A binder for this site faces a mixed chemical problem: it must cover hydrophobic side chains on strands and helices while accommodating exposed backbone groups and neighbouring charges of both signs. The target is excinuclease ABC subunit C from Bacteroidota, possibly a single domain of it.

Target sequence: MNYFYILFSENLNQYYVGHTSESLEERLRKHLSNHSGFTGKTKDWIVVYFEEFETKSLAYKRELEVKKWKSKVRIIKLIKSSAG

Starting minibinder, 68 residues: QSPRSPRDMTPEEFERFFERQMRVLAEVYAEPIRKSEDRERVYREYLRAYRRPMRVYDRYYRELFGEQ

All structures and outcomes here are model predictions rather than experimental findings. Each mutant carries replacements in the binder and is compared with the incumbent, the best design so far. Replacements carry forward only when their mutant becomes the incumbent.

What does Arg4Leu do in the binder's N-terminal loop?

Prediction: Computed binding goes down sharply. Arg4 lies against target Glu52, whereas the leucine mutant cannot be placed reliably. A positive side chain may suit this acidic neighbour.

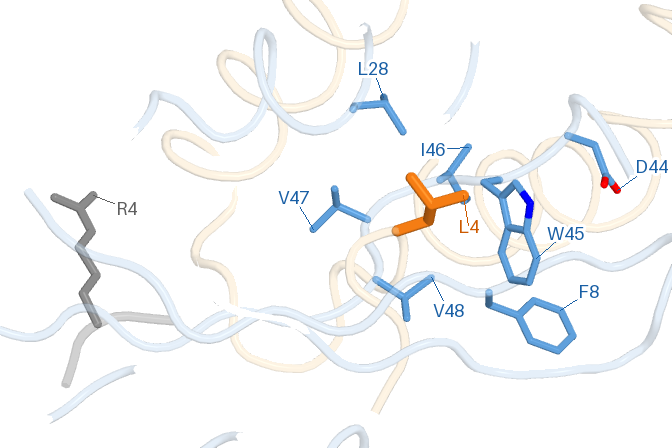
Arg4Leu is overlaid on the incumbent's pose, with the old side chain gray, the new one orange, and target residues, including Ile46 and Val47, blue. Dashes in these pictures mark polar contacts in a single prediction; some don't hold up in repeat predictions, and the text doesn't count them.

How does Arg52Lys/Arg59Trp fare in the second helix?

Prediction: Predicted affinity holds about steady. Lys52 keeps arginine's partners, target Glu10, Asn11 and Asp44, and hydrogen-bonds to Asn11. Trp59 reaches target Lys80, but that lysine loses its salt bridge with binder Glu63, so the changes may cancel.

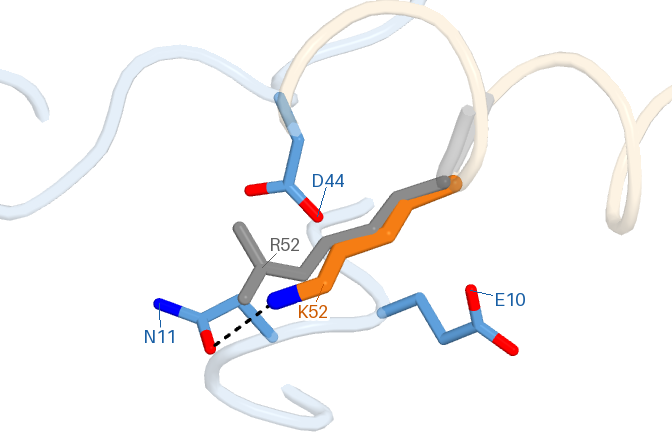
Arg52Lys is shown with target Glu10, Asn11 and Asp44.

What follows from Arg4Asn?

Prediction: A large predicted loss. The contact with target Glu52 gives way to an uncertain binding geometry. Neither a hydrophobic nor a neutral polar residue substitutes here, suggesting that arginine's charge or reach matters.

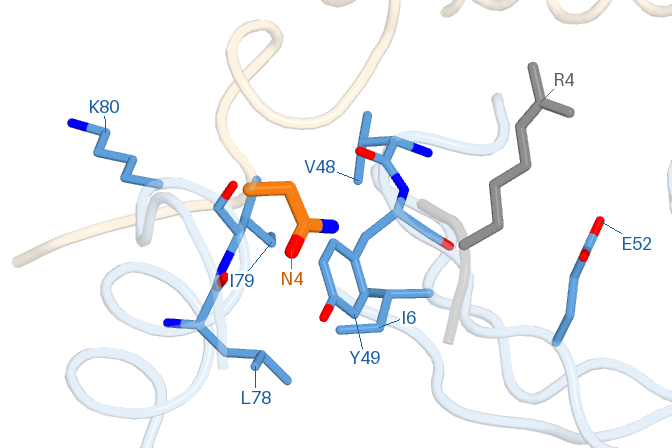
Arg4Asn is overlaid on the incumbent's pose, with target Tyr49 and Glu52.

What happens with Arg7His, further along the loop?

Prediction: Predicted affinity increases, and this mutant becomes the incumbent. Arg7 touches target Ser81 and Ser82, bonding to the Ser81 backbone. His7 rests against target Tyr49 and hydrogen-bonds to Ser81 and the Ile79 backbone. Its compact ring plausibly suits a spot offering both aromatic and polar partners.

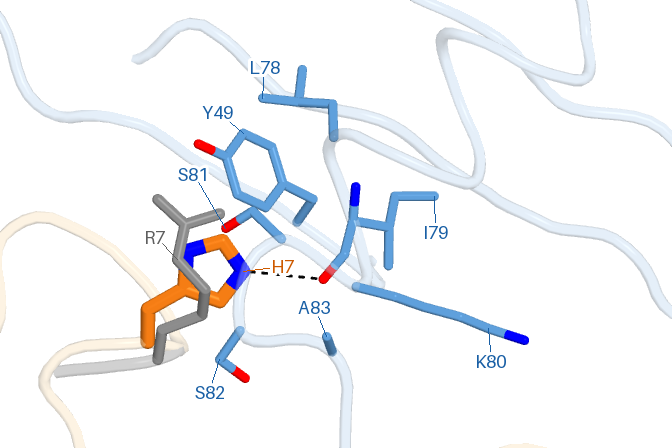
Arg7His appears with target Tyr49, Ile79 and Ser81.

How does the same exchange behave in the second helix, as Arg55His?

Prediction: It underperforms in silico. Arg55 forms a salt bridge with target Glu10, which the shorter, mostly neutral histidine hardly reaches. Binder Arg59 also loses its bridge to that glutamate, so lost charge pairing is the likely cause.

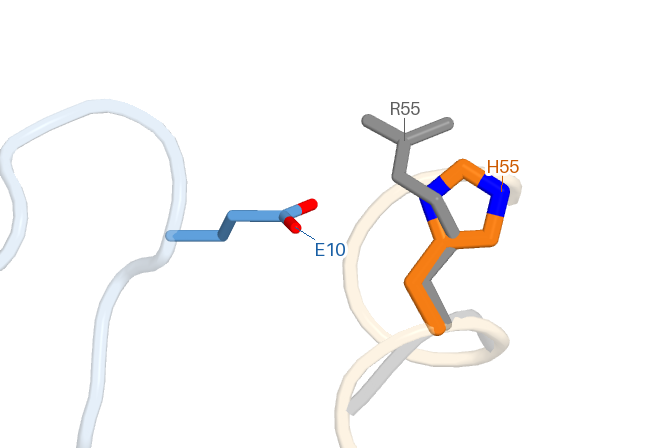
Arg55His is drawn beside target Glu10.

What comes of changing both helices with Gln21Met/Arg55Tyr?

Prediction: Predicted affinity decreases steeply. Met21 still meets target Leu28 and Val47 but cannot make glutamine's hydrogen bond to the Val47 backbone. Tyr55 gives up the salt bridge with target Glu10. Either loss, or both, could be responsible.

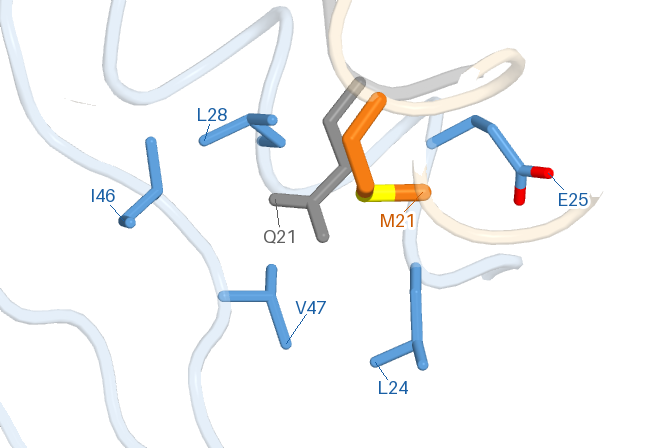
Gln21Met is shown with target Glu25, Leu28 and Val47.

How does Arg52Asn/Val56Glu compare?

Prediction: Computed binding goes down. Asn52 hydrogen-bonds to target Asn11 and Asp44. Glu56 inherits valine's hydrophobic neighbours, target Phe8 and Ile46, and brings negative charge near target Glu10, probably a poor setting for a carboxylate.

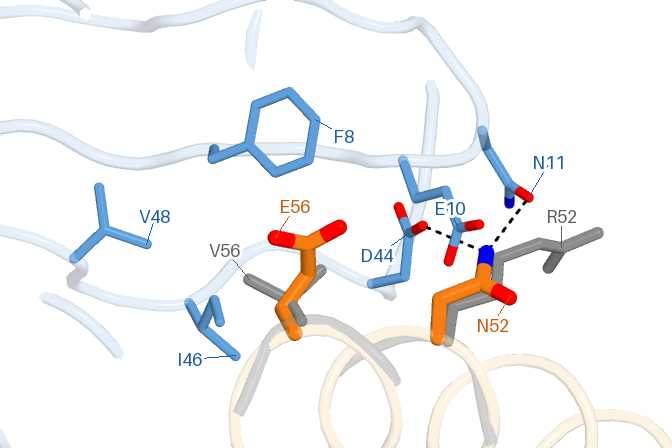
Arg52Asn/Val56Glu appears with target Phe8, Glu10, Asp44 and Ile46.

And His7Leu/Arg52Asn?

Prediction: The result is a predicted loss. Leu7 only grazes target Ile79 and Ser81, losing histidine's hydrogen bonds and its contact with target Tyr49. Asn52 stays against target Glu10 and Asp44, making the loop the likelier cause.

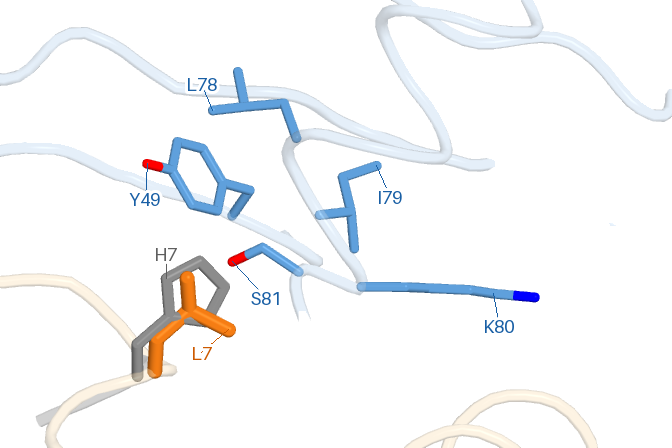
His7Leu is drawn with target Tyr49, Ile79 and Ser81.

What is the effect of Met9Leu/Val24Gln?

Prediction: The mutant underperforms badly in silico. In the incumbent, Met9 touches target Phe50, and Val24 nestles against target Glu25, Leu28 and Arg29. A longer, polar glutamine might fit poorly there, but no dependable complex emerges to explain the result.

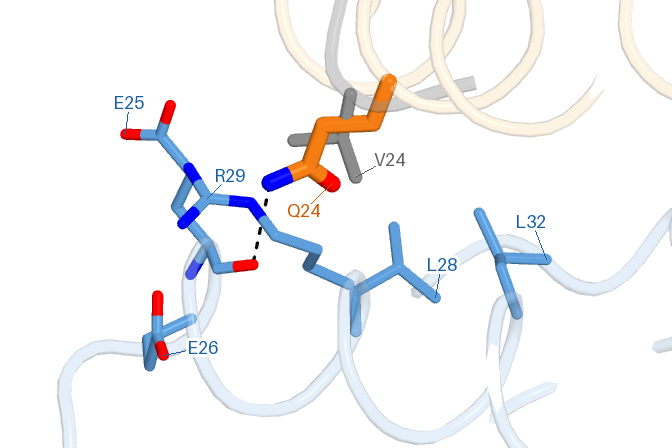
Val24Gln is shown with target Glu25, Leu28 and Arg29.

What does Arg52Asn do alone?

Prediction: Computed binding is essentially unchanged. Asparagine trades contact with target Asn11 for a hydrogen bond to target Asp44. This points to Val56Glu and His7Leu as the costly members of the earlier pairs.

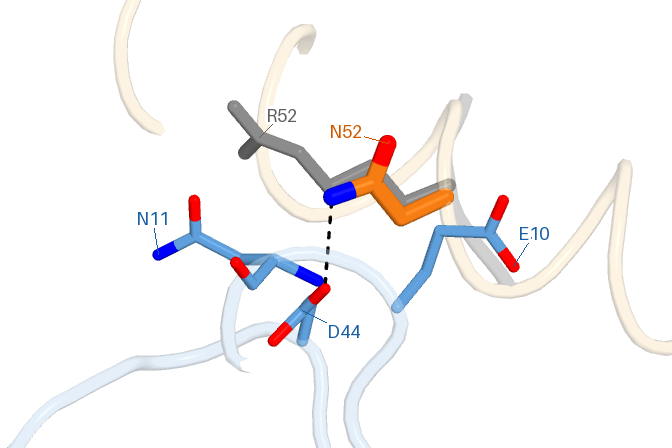
Arg52Asn appears with target Glu10, Asn11 and Asp44.

Where does Arg52Ala/Tyr60Met stand?

Prediction: It roughly ties the incumbent in silico. Ala52 retains only target Asp44, while Met60 keeps target Val48 and lets go of Ile79 and Lys80. The contacts shed appear dispensable.

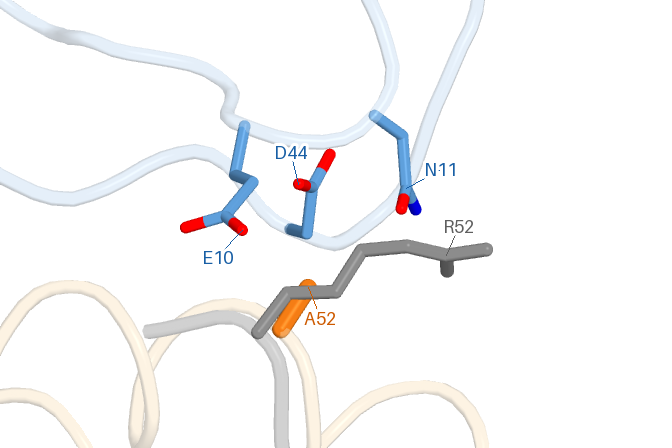
Arg52Ala is drawn with target Glu10, Asn11 and Asp44.

What if two prolines change, in Pro6Leu/Pro53Ala?

Prediction: A predicted gain makes this the incumbent. Leu6 keeps proline's contacts with target Tyr49 and Phe50 and adds a backbone-to-backbone hydrogen bond with Phe50, plausibly because it has the amide hydrogen that proline lacks. Ala53 largely withdraws from target Asp44 and Ile46 but may steady its own helix. The two contributions cannot be separated.

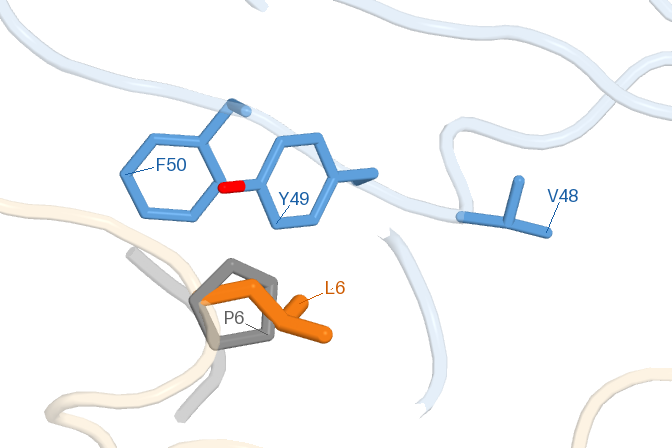
Pro6Leu is shown with target Val48, Tyr49 and Phe50.

How does Glu37Gly/Glu63Leu fare?

Prediction: There is no clear predicted change. Binder position 37 has no lasting target contact either way. Leu63 still leans on target Lys80 without glutamate's salt bridge, suggesting that this bridge is replaceable.

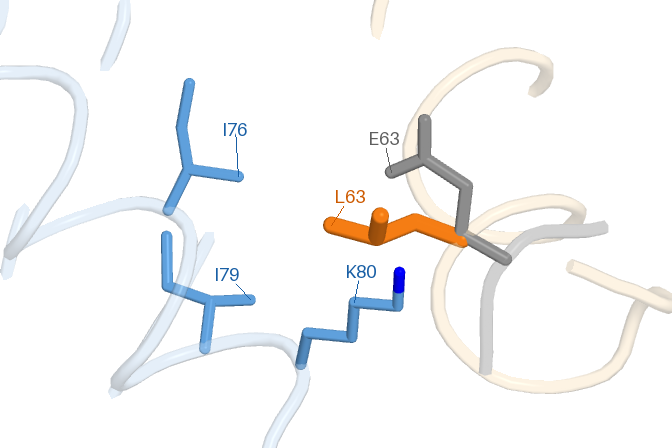
Glu63Leu appears with target Ile76, Ile79 and Lys80.

What does Met9Ile change?

Prediction: Predicted affinity stays about level. The branched isoleucine loses most of methionine's contact with target Phe50, while binder Arg4 gains a salt bridge to target Glu52, perhaps compensating.

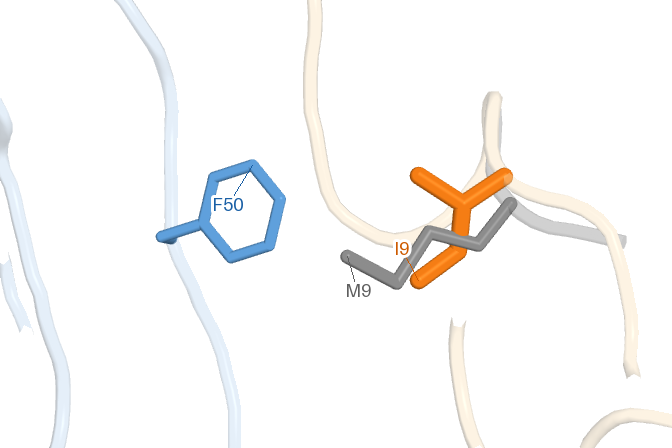
Met9Ile is drawn beside target Phe50.

What happens with the larger side chains of Val56Phe/Tyr60Trp?

Prediction: Predicted affinity decreases. Phe56 keeps target Phe8 and Ile46 and exchanges Glu10 for Val48. Trp60 loses tyrosine's hydrogen bond to target Tyr15 and its contact with target Ile79. Other contacts disappear along both binder helices, so the added bulk may disturb their seating.

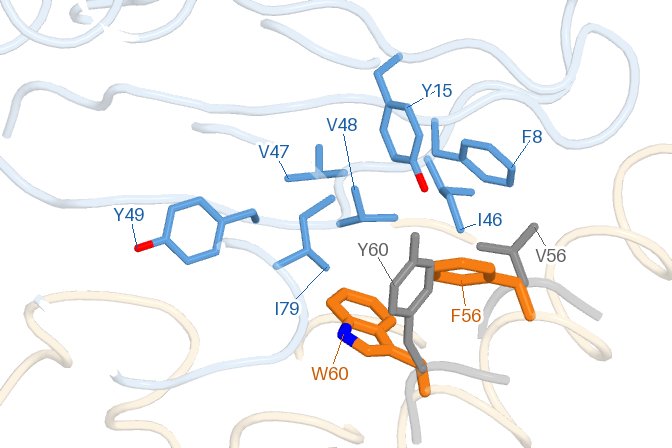
Val56Phe/Tyr60Trp is shown with target Phe8, Tyr15, Val48 and Ile79.

How does Leu6Thr/Glu67Asn compare?

Prediction: It outperforms the incumbent in silico and takes its place. Thr6 preserves the backbone bond to target Phe50 and the contact with Tyr49, though it no longer packs against Phe50. Binder position 67 has no steady partner before or after. The contacts do not explain the gain.

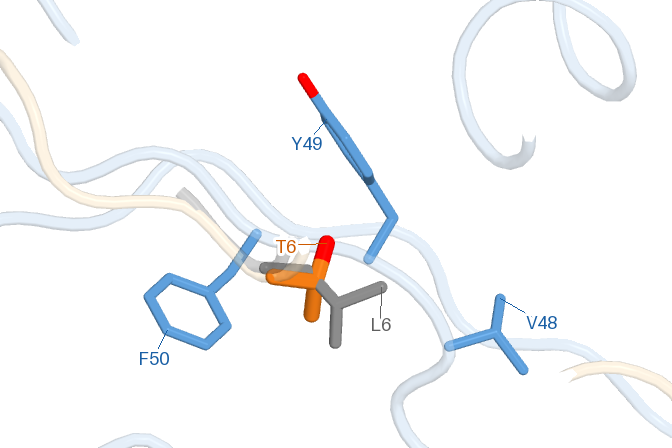
Leu6Thr appears with target Val48, Tyr49 and Phe50.

What follows from Tyr57Leu/Tyr60Val?

Prediction: Computed binding hardly moves. Leu57 settles against target Ile46, which tyrosine only brushes. Val60 keeps target Val48 but loses Tyr15 and Ile79, so the effects may offset each other.

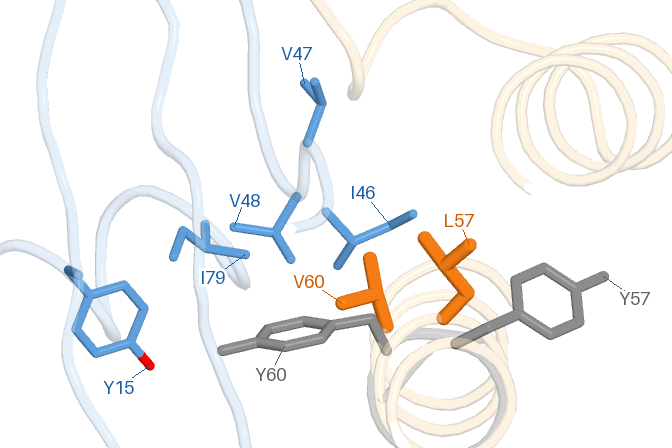
Tyr57Leu/Tyr60Val is drawn with target Tyr15, Ile46, Val48 and Ile79.

What is the effect of Pro32Arg/Glu63Leu?

Prediction: The mutant performs much like the incumbent in silico. Pro32 has no regular target partner, and Arg32 merely skims target Lys43. Leu63 again keeps contact with target Lys80 while forgoing the salt bridge.

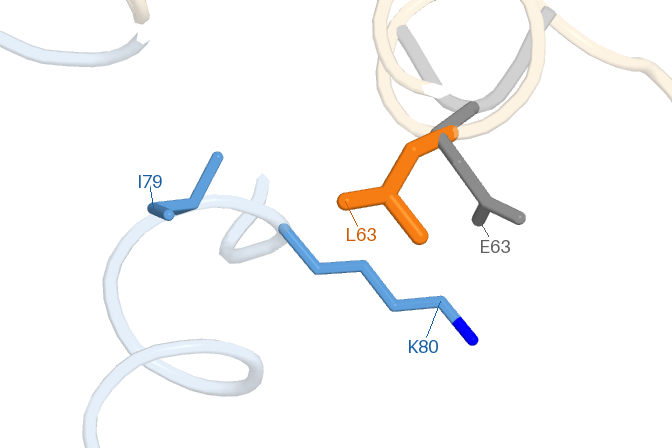
Glu63Leu is shown with target Ile79 and Lys80.

The best design overall carries Pro6Thr/Arg7His/Pro53Ala/Glu67Asn. It shows a large predicted gain over the start, and its interface is modelled with confidence.

Final sequence: QSPRSTHDMTPEEFERFFERQMRVLAEVYAEPIRKSEDRERVYREYLRAYRRAMRVYDRYYRELFGNQ

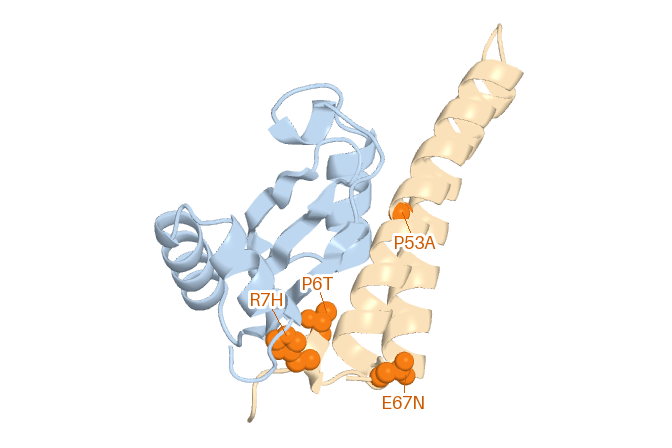
The final complex has the target pale blue, the binder pale orange, and side chains that differ from the start as orange spheres.

Against this target, the predictions favor a binder loop that bonds to the backbone of target Phe50 and Glu52. That loop does best with arginine at position 4, threonine or leucine rather than proline at 6 (both tested only in pairs), and histidine at 7 for ring packing and hydrogen bonds.

In the helices, the favored designs keep Gln21 bonded to the backbone of target Val47, Arg55 paired with target Glu10, and compact hydrophobic residues at 24 and 56. Of these, only Arg55 is tested alone. Binder Phe17, Leu25 and Val28 supply further hydrophobic contact but are never varied, while positions 52 and 63 tolerate change and 60 accepts smaller hydrophobic residues. The predictions argue against removing the charge at binder position 4 or 55, placing leucine at 7 or an acid at 56, and enlarging 56 and 60 together.